Side-chain swaps in a minibinder against a Vagococcus MarR-type protein

The target was an HTH MarR-type domain-containing protein from Vagococcus, possibly a single domain of it, and the binder was a 79-residue miniprotein. All structures and outcomes here were computed, with a model's rating of the interface standing in for measurement.

Target sequence: MTEDKNLQLKTLLLSFREVHQKTRHILNAAAMEKEITIVQLLIADIIKHSPGIHSQDVAKEMKLAKSTVSGTINRMITAGFITTTEHPTDKRCHQLHVTDCGLKKIRETYDIYLENLASLLDIGPEKIETLLSIHDDLLTKIDEVTI

Starting design: MRKLSKKEKKIIAKIFIKQFRIFFKLMAALLGGDDDDDDEDDDDDDFDPEDIADDDDNAEAMLQFYELFQDFFSRLMEE

Backbone model:
């Protein structure tokens, strides 16, 4: 009985992991088609949410090395996704902004990702509603375990 | 591929937002304690949950990546 429940939990977890792995590959493929990485998409989203943010603060939010984020940001500036302005009183600080080109790239990547997932709708509206209900039940139960 | 309506895009996004939340909450629960063994942060453009499951520091990075990723999709869905 306990062994059967442990097998069910393992099977459930591995099922979610497989879906996550496959959808991550689909997102990465969409990003590659638009010549942008997932890391660049996340950096652009942070900058969009906090216009004028500095690169070291972006690195803190992502928990990535400052050199990694700075290199990625420099490539994004070269590609025209991000622009900088000099801080009025401290020329060593550069304020970061997402360009219109960067915003368009983000939306195009998102559209490709969802279009690549369009076949999920073939499961049918009744099964999709059931899936979303099961998701809510699982989230409720997981939240009861975690404090 | 086929063109998706705005409603169809929201349905697909809702599925994967909830899928991501469940997966990462389960991973956090299975990894258990908060073990701050700071070896080396992996700079990982190619996210792989199997690598994350093997290391508590990778689990912390995965949870942070998940939160940013979910926020990213939620903001895009509001458009």
């Amino acid at each position: 009985m306990t062994e059967d429940k442990n097998l069910q939990l393992k099977t459930l977890l591995l099922s979610f992991r497989e879906v996550h792995q496959k959808t991550r590959h689909i997102l990465n493929a969409a990003a590659m088609e638009k010549e942008i990485t997932i890391v660049q998409l996340l950096i652009a989203d942070i900058i969009k949410h906090s216009p004028g943010i500095h690169s070291q603060d972006v690195a803190k939010e992502m928990k990535l090395a400052k050199s990694t984020v700075s290199g990625t940001i420099n490539r994004m500036i070269t590609a025209g996704f991000i622009t900088t302005t000099e801080h009025p009183t401290d020329k060593r600080c550069h304020q970061l902004h997402v360009t219109d080109c960067g915003l368009k790239k983000i939306r195009e990547t998102y559209d490709i990702y969802l279009e690549n997932l369009a076949s999920l709708l073939d499961i049918g509206p009744e099964k999709i509603e059931t899936l979303l209900s099961i998701h809510d039940d699982l989230l409720t139960k997981i939240d009861e375990v975690t404090i | 591929m086929r063109k998706l309506s705005k409603k169809e895009k929201k349905i697909i996004a809702k599925i994967f937002i909830k899928q991501f939340r469940i997966f990462f909450k389960l991973m956090a629960a299975l990894l258990g304690g908060d073990d701050d063994d700071d070896d080396e942060d992996d700079d990982d453009d190619d996210f792989d949950p199997e690598d994350i499951a093997d290391d508590d520091d990778n689990a912390e990075a995965m949870l942070q990546f998940y939160e940013l990723f979910q926020d990213f999709f939620s903001r895009l869905m509001e458009e």

The starting design lay against a largely helical surface, using two helices joined by a long acidic loop. Its first helix ran from the target's Leu114, Leu117 and Leu121, past target Phe16 and His20, to target Leu139 and Ile142. Its second helix set aromatic side chains against target Leu27, Leu42, Ile106 and Tyr110. Salt bridges to the target's Asp45, Arg107, Asp111, Asp136 and Asp143 accompanied this mostly nonpolar packing. Each step applied swaps to the baseline, meaning the best design up to that point.

Step 1. I52T+D55G changed two residues in the binder's long loop, neither of which had a steady contact with the target. The pair was predicted to be beneficial and became the baseline. Thr52 and Gly55 made no lasting contact either. Elsewhere, binder Leu68 gained target Leu42, while binder Phe16 lost target Leu117. The contacts did not explain the gain, though an indirect effect on loop conformation was possible.

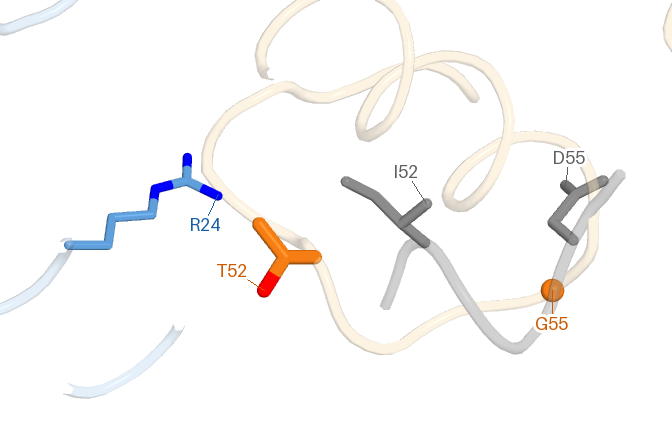
I52T+D55G near target Arg24, with the old binder laid onto the new pose, old side chains in gray, new ones in orange and target residues in blue. Each close-up shows one of several predicted models, with close polar atoms joined by dashes; a bond that most other predictions lack is treated as absent in the text.

Step 2. E8I+F73L altered both binder helices. Glu8 had rested on target Leu121, and Phe73 on target Leu27, Tyr110 and Tyr113. The variant was a much poorer predicted binder and was discarded. The model could not place it with confidence. Leucine may have been too small to replace a ring lying against tyrosines, but the loss of Glu8's charge could also have mattered.

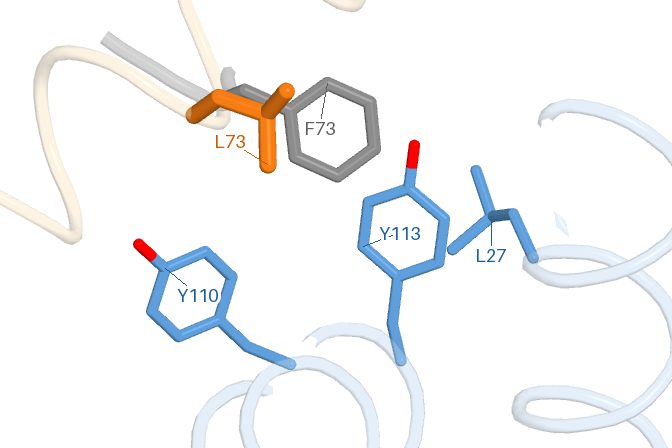
The F73L swap with target Leu27, Tyr110 and Tyr113.

Step 3. R21K exchanged one positive side chain for another in the binder's first helix, where Arg21 had leaned on target Leu139. The swap was predicted to be about neutral, so the baseline stood. Lys21 kept that contact, although binder Gln19 gave up a hydrogen bond and picked up target His135. The contact with Leu139 probably needed only the hydrocarbon stem that arginine and lysine share.

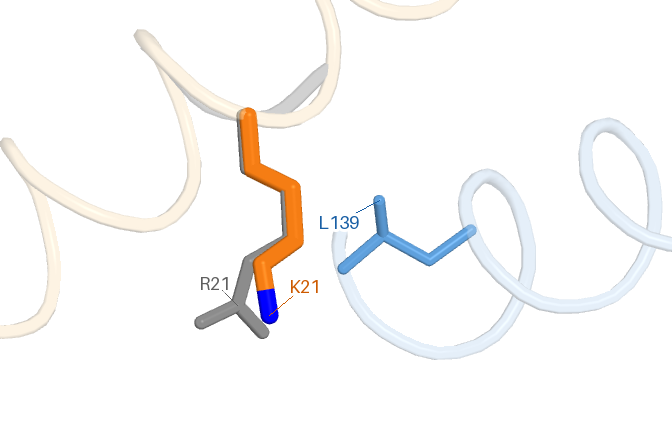
The R21K swap beside target Leu139.

Step 4. K18Y+I22A changed positions a turn apart on the binder's first helix. Lys18 had touched target His135 and formed a salt bridge with Asp136, while Ile22 had nestled among target Phe16, His135, Leu138 and Leu139. The result was far inferior by the score and was dropped. No reliable pose emerged. Tyrosine could not supply the positive charge and alanine likely left a cavity, so either swap might have done the damage.

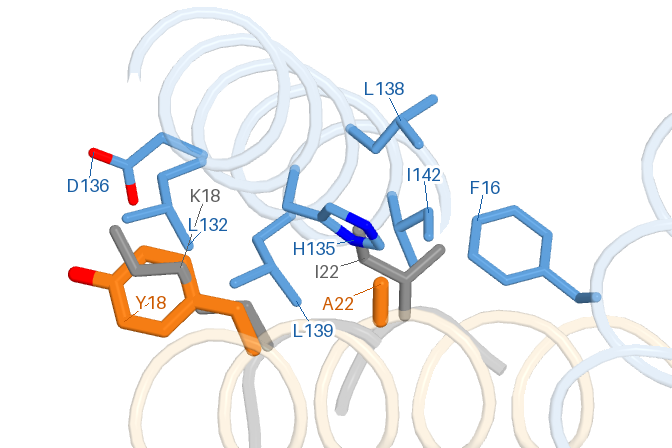
K18Y+I22A with nearby target residues, including Phe16, His135, Asp136, Leu138 and Leu139.

Step 5. F65V+Y66S replaced adjacent rings on the binder's second helix. Phe65 had contacted target Leu42, and Tyr66 had lain against target His20 and hydrogen-bonded to it. The pair was predicted to be deleterious, leaving the baseline unchanged. The variant's placement was uncertain. Both new side chains were much shorter and plausibly fell short of the target, though their effects could not be separated.

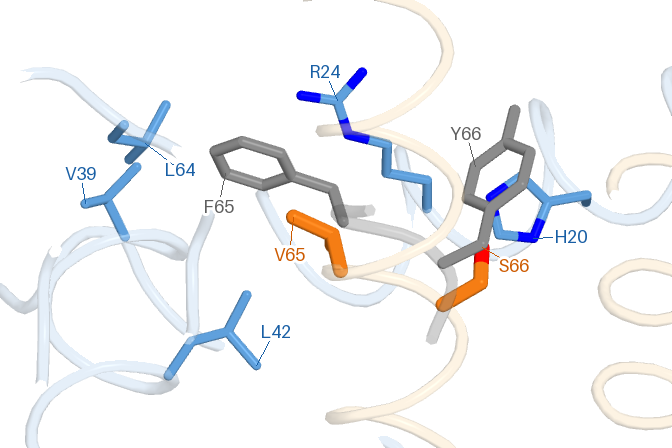
F65V+Y66S with target His20, Arg24, Val39, Leu42 and Leu64.

Step 6. I22L+L68M kept both binder positions hydrophobic. Ile22 had occupied the pocket of target Phe16, His135, Leu138 and Leu139, and Leu68 had touched target Leu42 and Met62. This design was far inferior by the score and was set aside. It yielded no trustworthy pose. Leucine matches isoleucine in volume but branches farther from the backbone, which may have spoiled a close fit; the flexible methionine was another possible cause.

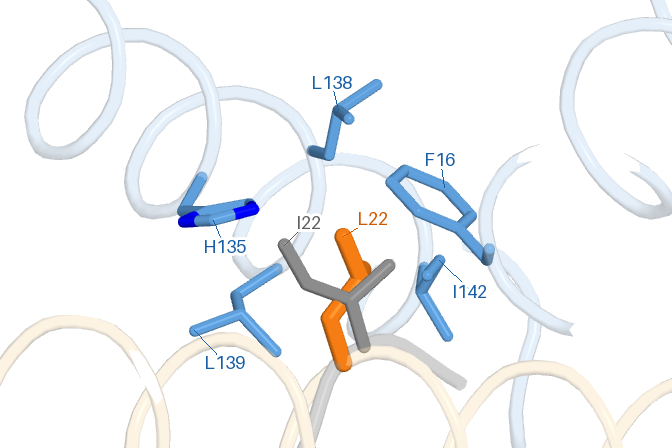
The I22L swap among target Phe16, His135, Leu138, Leu139 and Ile142.

Step 7. A13L enlarged a residue on the binder's first helix that had only grazed target Tyr110 and Leu114. Predicted binding was essentially unchanged, and alanine was retained. The new leucine packed against Leu114, and binder Phe23, Leu26 and Met27 gained contacts near the target's N-terminus. However, binder Gln64 lost its hold on target Glu61 and Lys63, and binder Phe72 lost target Ile106. There was apparently room for leucine, with gains and losses perhaps cancelling.

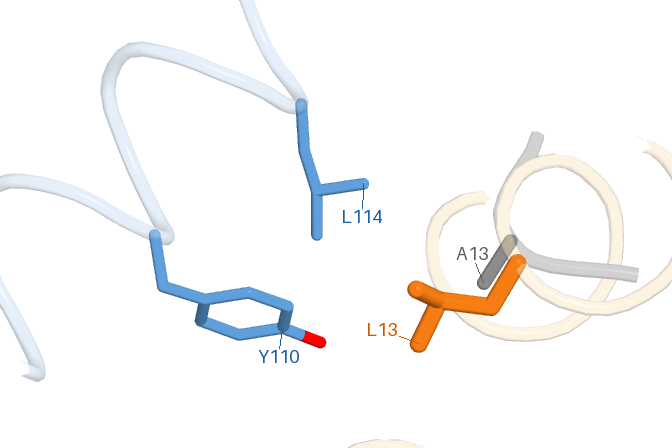
The A13L swap beside target Tyr110 and Leu114.

Step 8. F16L+I22R changed the middle of the binder's first helix. The binder's Phe16 had packed against target Thr23 and Tyr113, and Ile22 against target Phe16, His135, Leu138 and Leu139. The combination was predicted to be strongly deleterious and was rejected. The model found no convincing way to seat it. A long, charged arginine probably suited that largely nonpolar pocket badly. Alanine, leucine and arginine had now all appeared at position 22 in much weaker predicted binders, but always alongside another swap.

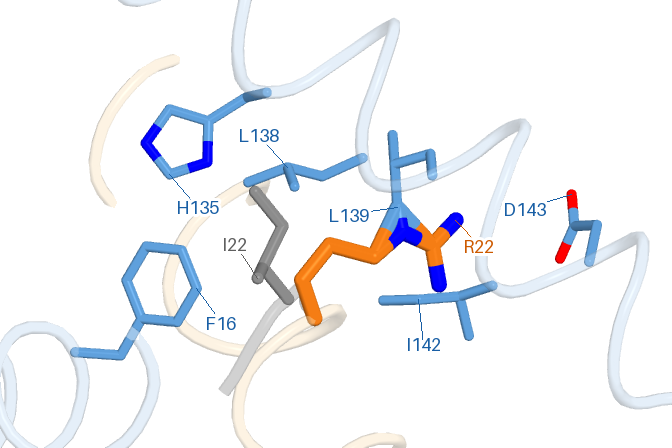
The I22R swap with target Phe16, His135, Leu138, Leu139, Ile142 and Asp143.

Step 9. F23L+E79D shortened a residue in the binder's first helix and another at its C-terminus. Phe23 had covered target Phe16, Arg17 and His20, and Glu79 had formed salt bridges with target Lys48 and Arg107. A poorer predicted binder resulted, and neither swap was kept. Its pose was too uncertain to read. Leucine lacked the flat face for packing against rings, and aspartate kept the charge with less reach; either could have contributed.

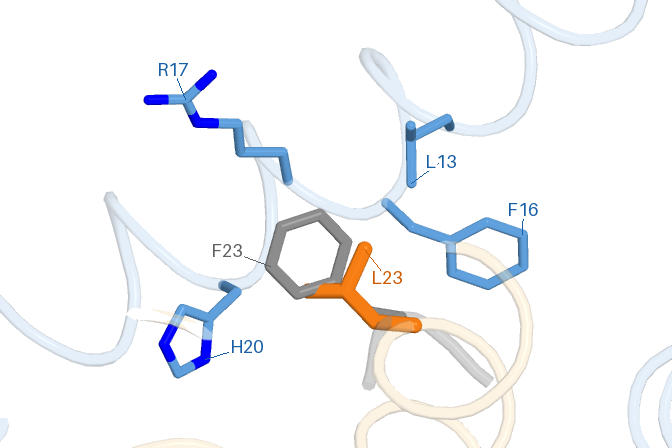
The F23L swap with target Leu13, Phe16, Arg17 and His20.

Step 10. L4S put a small polar residue in the binder's N-terminal loop, where Leu4 had lain across target Leu114, Glu115 and Ala118. On its own, this swap made the design far inferior by the score, and Leu4 stayed. No dependable pose was obtained. Despite sitting outside the helix, leucine likely anchored this end of the binder by covering a nonpolar patch that serine could not.

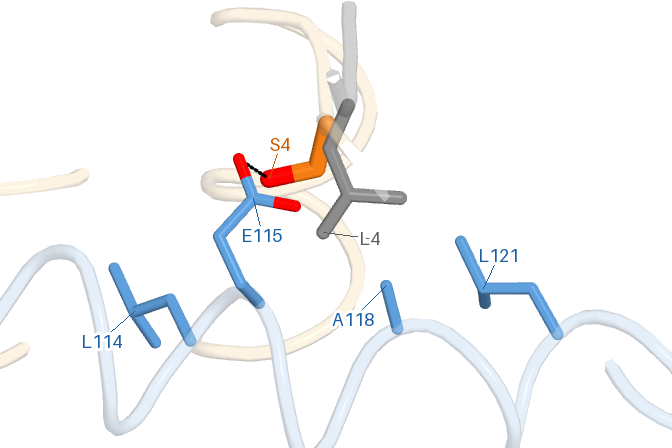
The L4S swap with target Leu114, Glu115, Ala118 and Leu121.

Step 11. E79R reversed the side-chain charge of the binder's last residue, which had paired with target Lys48 and Arg107. The reversal was predicted to be highly deleterious and was not adopted. The binder could no longer be positioned with confidence. Arginine presumably replaced attraction with repulsion at this positive patch. Together with the aspartate variant, this was consistent with a need for both negative charge and reach.

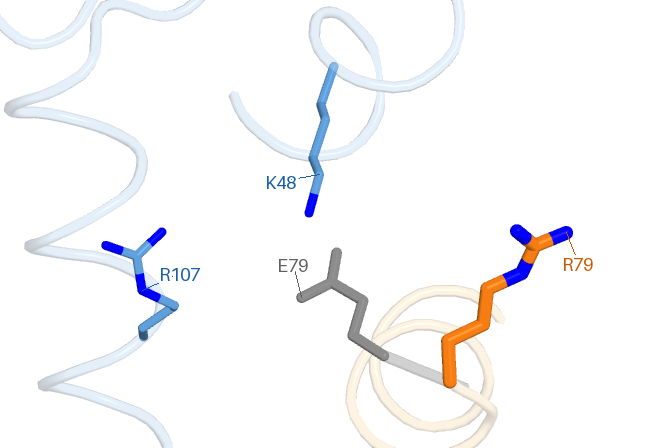
The E79R swap near target Lys48 and Arg107.

Step 12. I11Q introduced an amide early in the binder's first helix, where Ile11 had pressed against target Leu121. The design was a far poorer predicted binder, so the baseline held. The model again settled on no clear pose. Glutamine is generally comfortable in helices, so the likelier problem was a polar group facing leucine in place of a branched hydrocarbon.

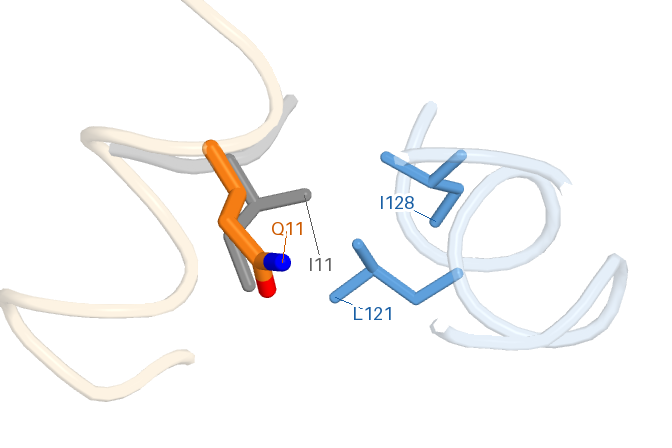
The I11Q swap beside target Leu121 and Ile128.

Step 13. R75Y placed a ring near the end of the binder's second helix. Arg75 had formed a salt bridge with target Asp45 and touched His49. The variant was inferior by the score and was left behind. The pose shifted, with Tyr75 lying against target Arg107 instead. Binder Phe72 gained target Tyr110, but binder Phe69 lost target Ile38 and Leu42, and binder Phe73 lost target Leu27. The salt bridge may have helped hold this helix in register.

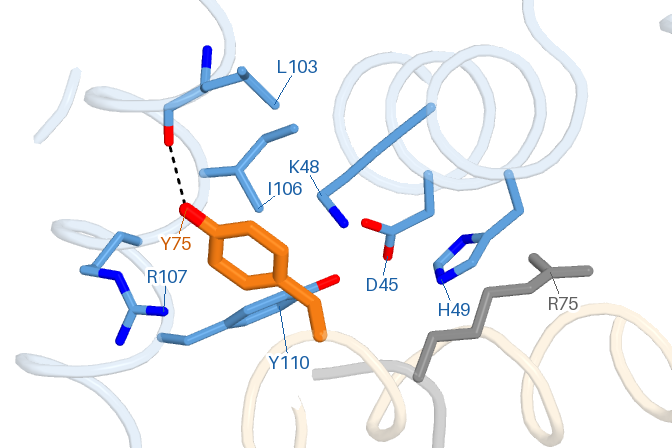
The R75Y swap with surrounding target residues, including Asp45, His49, Arg107 and Tyr110.

Step 14. I12V+Q64V put a valine in each binder helix. Ile12 had sat against target Leu114, Leu117 and Leu121. Gln64 had touched target Met62 and Lys63 and hydrogen-bonded to the backbone of Glu61. The pair gave a better predicted binder and became the baseline. Both valines kept their predecessors' packing partners, the hydrogen bond disappeared, and binder Ile15 gained target Leu120. A smaller residue at 12 may have let the helix settle, or valine at 64 may have suited Met62; neither was tested alone.

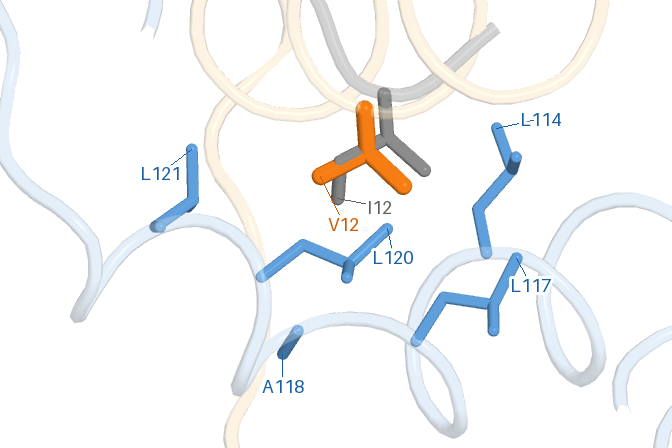
The I12V swap with target Leu114, Leu117, Ala118, Leu120 and Leu121.

Step 15. L76M lengthened a side chain late in the binder's second helix, where Leu76 had met target Ile106 and Tyr110. The new design was superior by the score and took over as the baseline. Met76 kept both partners and also reached target Arg107. Along the helix, binder Phe65 gained target Arg24 and Ile38, and binder Phe69 traded target Leu42 for Leu27, while binder Leu30 and Tyr66 lost contacts. Methionine's flexible, unbranched chain probably followed this surface more closely.

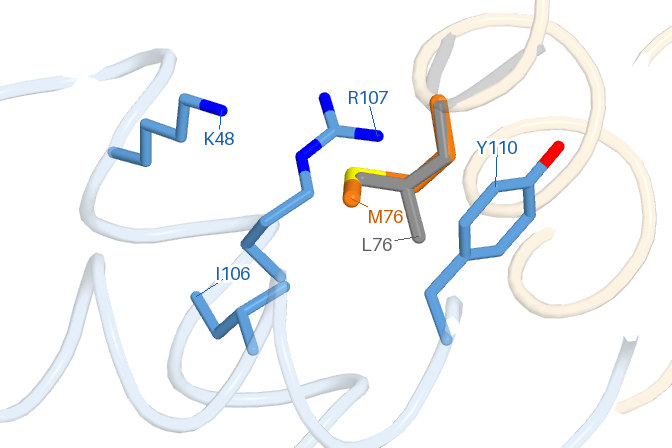
The L76M swap with target Lys48, Ile106, Arg107 and Tyr110.

Step 16. V12L revisited the binder position facing target Leu114, Leu117 and Leu121. This swap was predicted to be strongly deleterious, and valine remained. Leu12 touched the same residues, but its neighbors rearranged: binder Ala13 lost target Leu114, and binder Phe16 moved from target Tyr113 to Leu117 and Leu120. Since isoleucine had been accommodated here, size alone was an unlikely cause. The site seemed to prefer branching next to the backbone, which valine and isoleucine share.

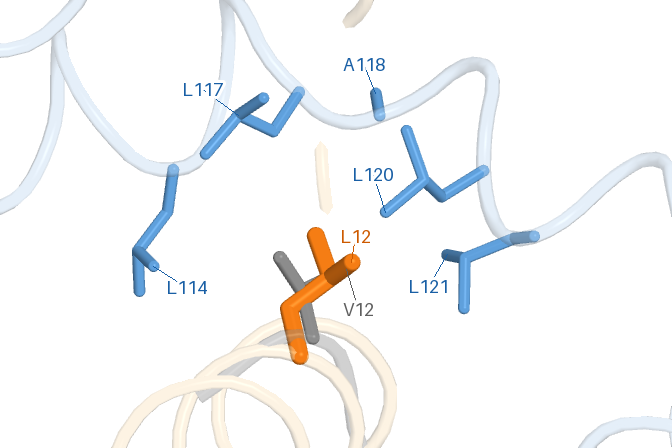
The V12L swap among target Leu114, Leu117, Ala118, Leu120 and Leu121.

Step 17. Q19F made a polar residue in the binder's first helix aromatic. Gln19 had packed against target Phe16 and Val19 and hydrogen-bonded to that phenylalanine's backbone. The outcome was a much poorer predicted binder, which was discarded. Phe19 kept the packing and added target His20, but the hydrogen bond was gone and binder Phe20 lost its own contact with His20. The ring probably crowded its neighbor while leaving a target backbone group without its partner.

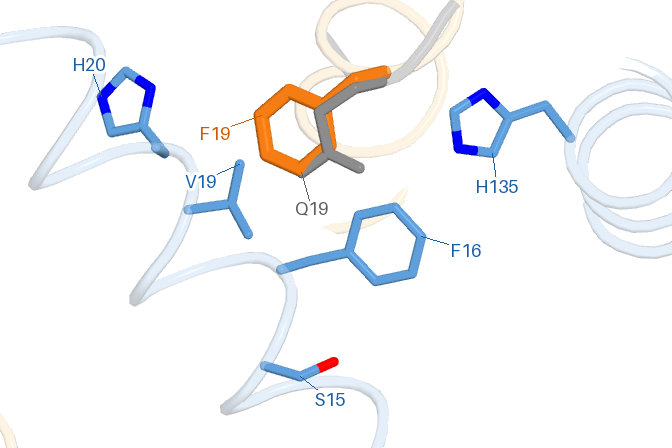
The Q19F swap with target Ser15, Phe16, Val19, His20 and His135.

Step 18. F65E introduced an acid where the binder's Phe65 had rested on target Arg24, Ile38 and Leu42. By the score it was far inferior, and the baseline was kept. Glu65 formed a salt bridge with Arg24 and touched target His20, but left Ile38 and Leu42; contacts along the binder's first helix also shifted. The ion pair apparently could not repay the lost hydrophobic packing. With the earlier valine variant, this suggested a need for a large nonpolar side chain.

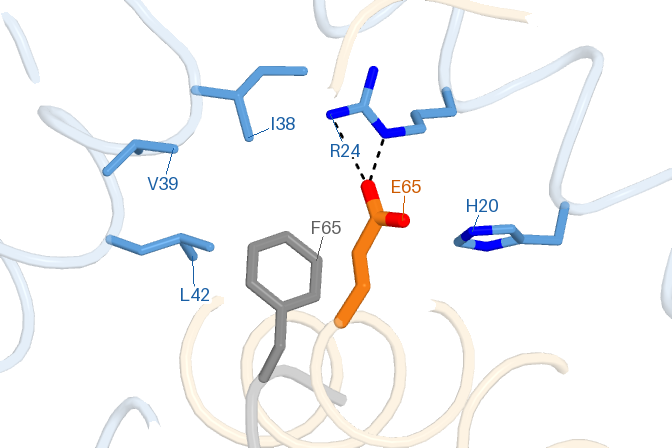
The F65E swap with target His20, Arg24, Ile38, Val39 and Leu42.

The best design overall came from step 15 and carried I12V+I52T+D55G+Q64V+L76M. It was a far better predicted binder than the starting design, and its interface was modelled with confidence.

Final design: MRKLSKKEKKIVAKIFIKQFRIFFKLMAALLGGDDDDDDEDDDDDDFDPEDTADGDDNAEAMLVFYELFQDFFSRMMEE

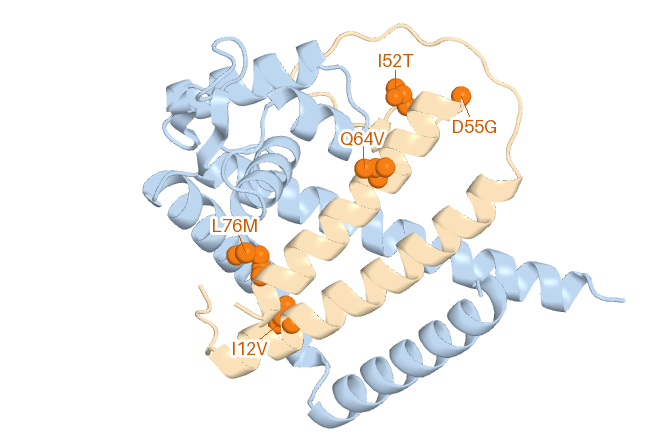
The whole final complex, with the target in pale blue, the binder in pale orange and side chains that differ from the start as orange spheres.

Against this target, the predictions favored close hydrophobic fit supported by specific polar contacts. The target's patch from Leu114 to Leu121 called for binder Leu4, Ile11 and a beta-branched residue at 12, with valine in the best design. Binder Gln19 was preferred to a ring for its likely backbone hydrogen bond. On the second helix, the predictions favored Phe65 over target Ile38 and Leu42, Arg75 opposite target Asp45, and Met76 against target Ile106, Arg107 and Tyr110, followed by an acidic Glu79 near the target's positive patch.

Binder Ile22, Lys18 and the rings at 16, 23 and 73 also looked worth keeping, although that evidence came only from paired swaps, as did the support for Thr52, Gly55 and Val64. Binder positions 13 and 21 tolerated the changes tried. The predictions argued against polar residues at the hydrophobic anchors, leucine at 12, and removing or reversing the charges at 75 and 79.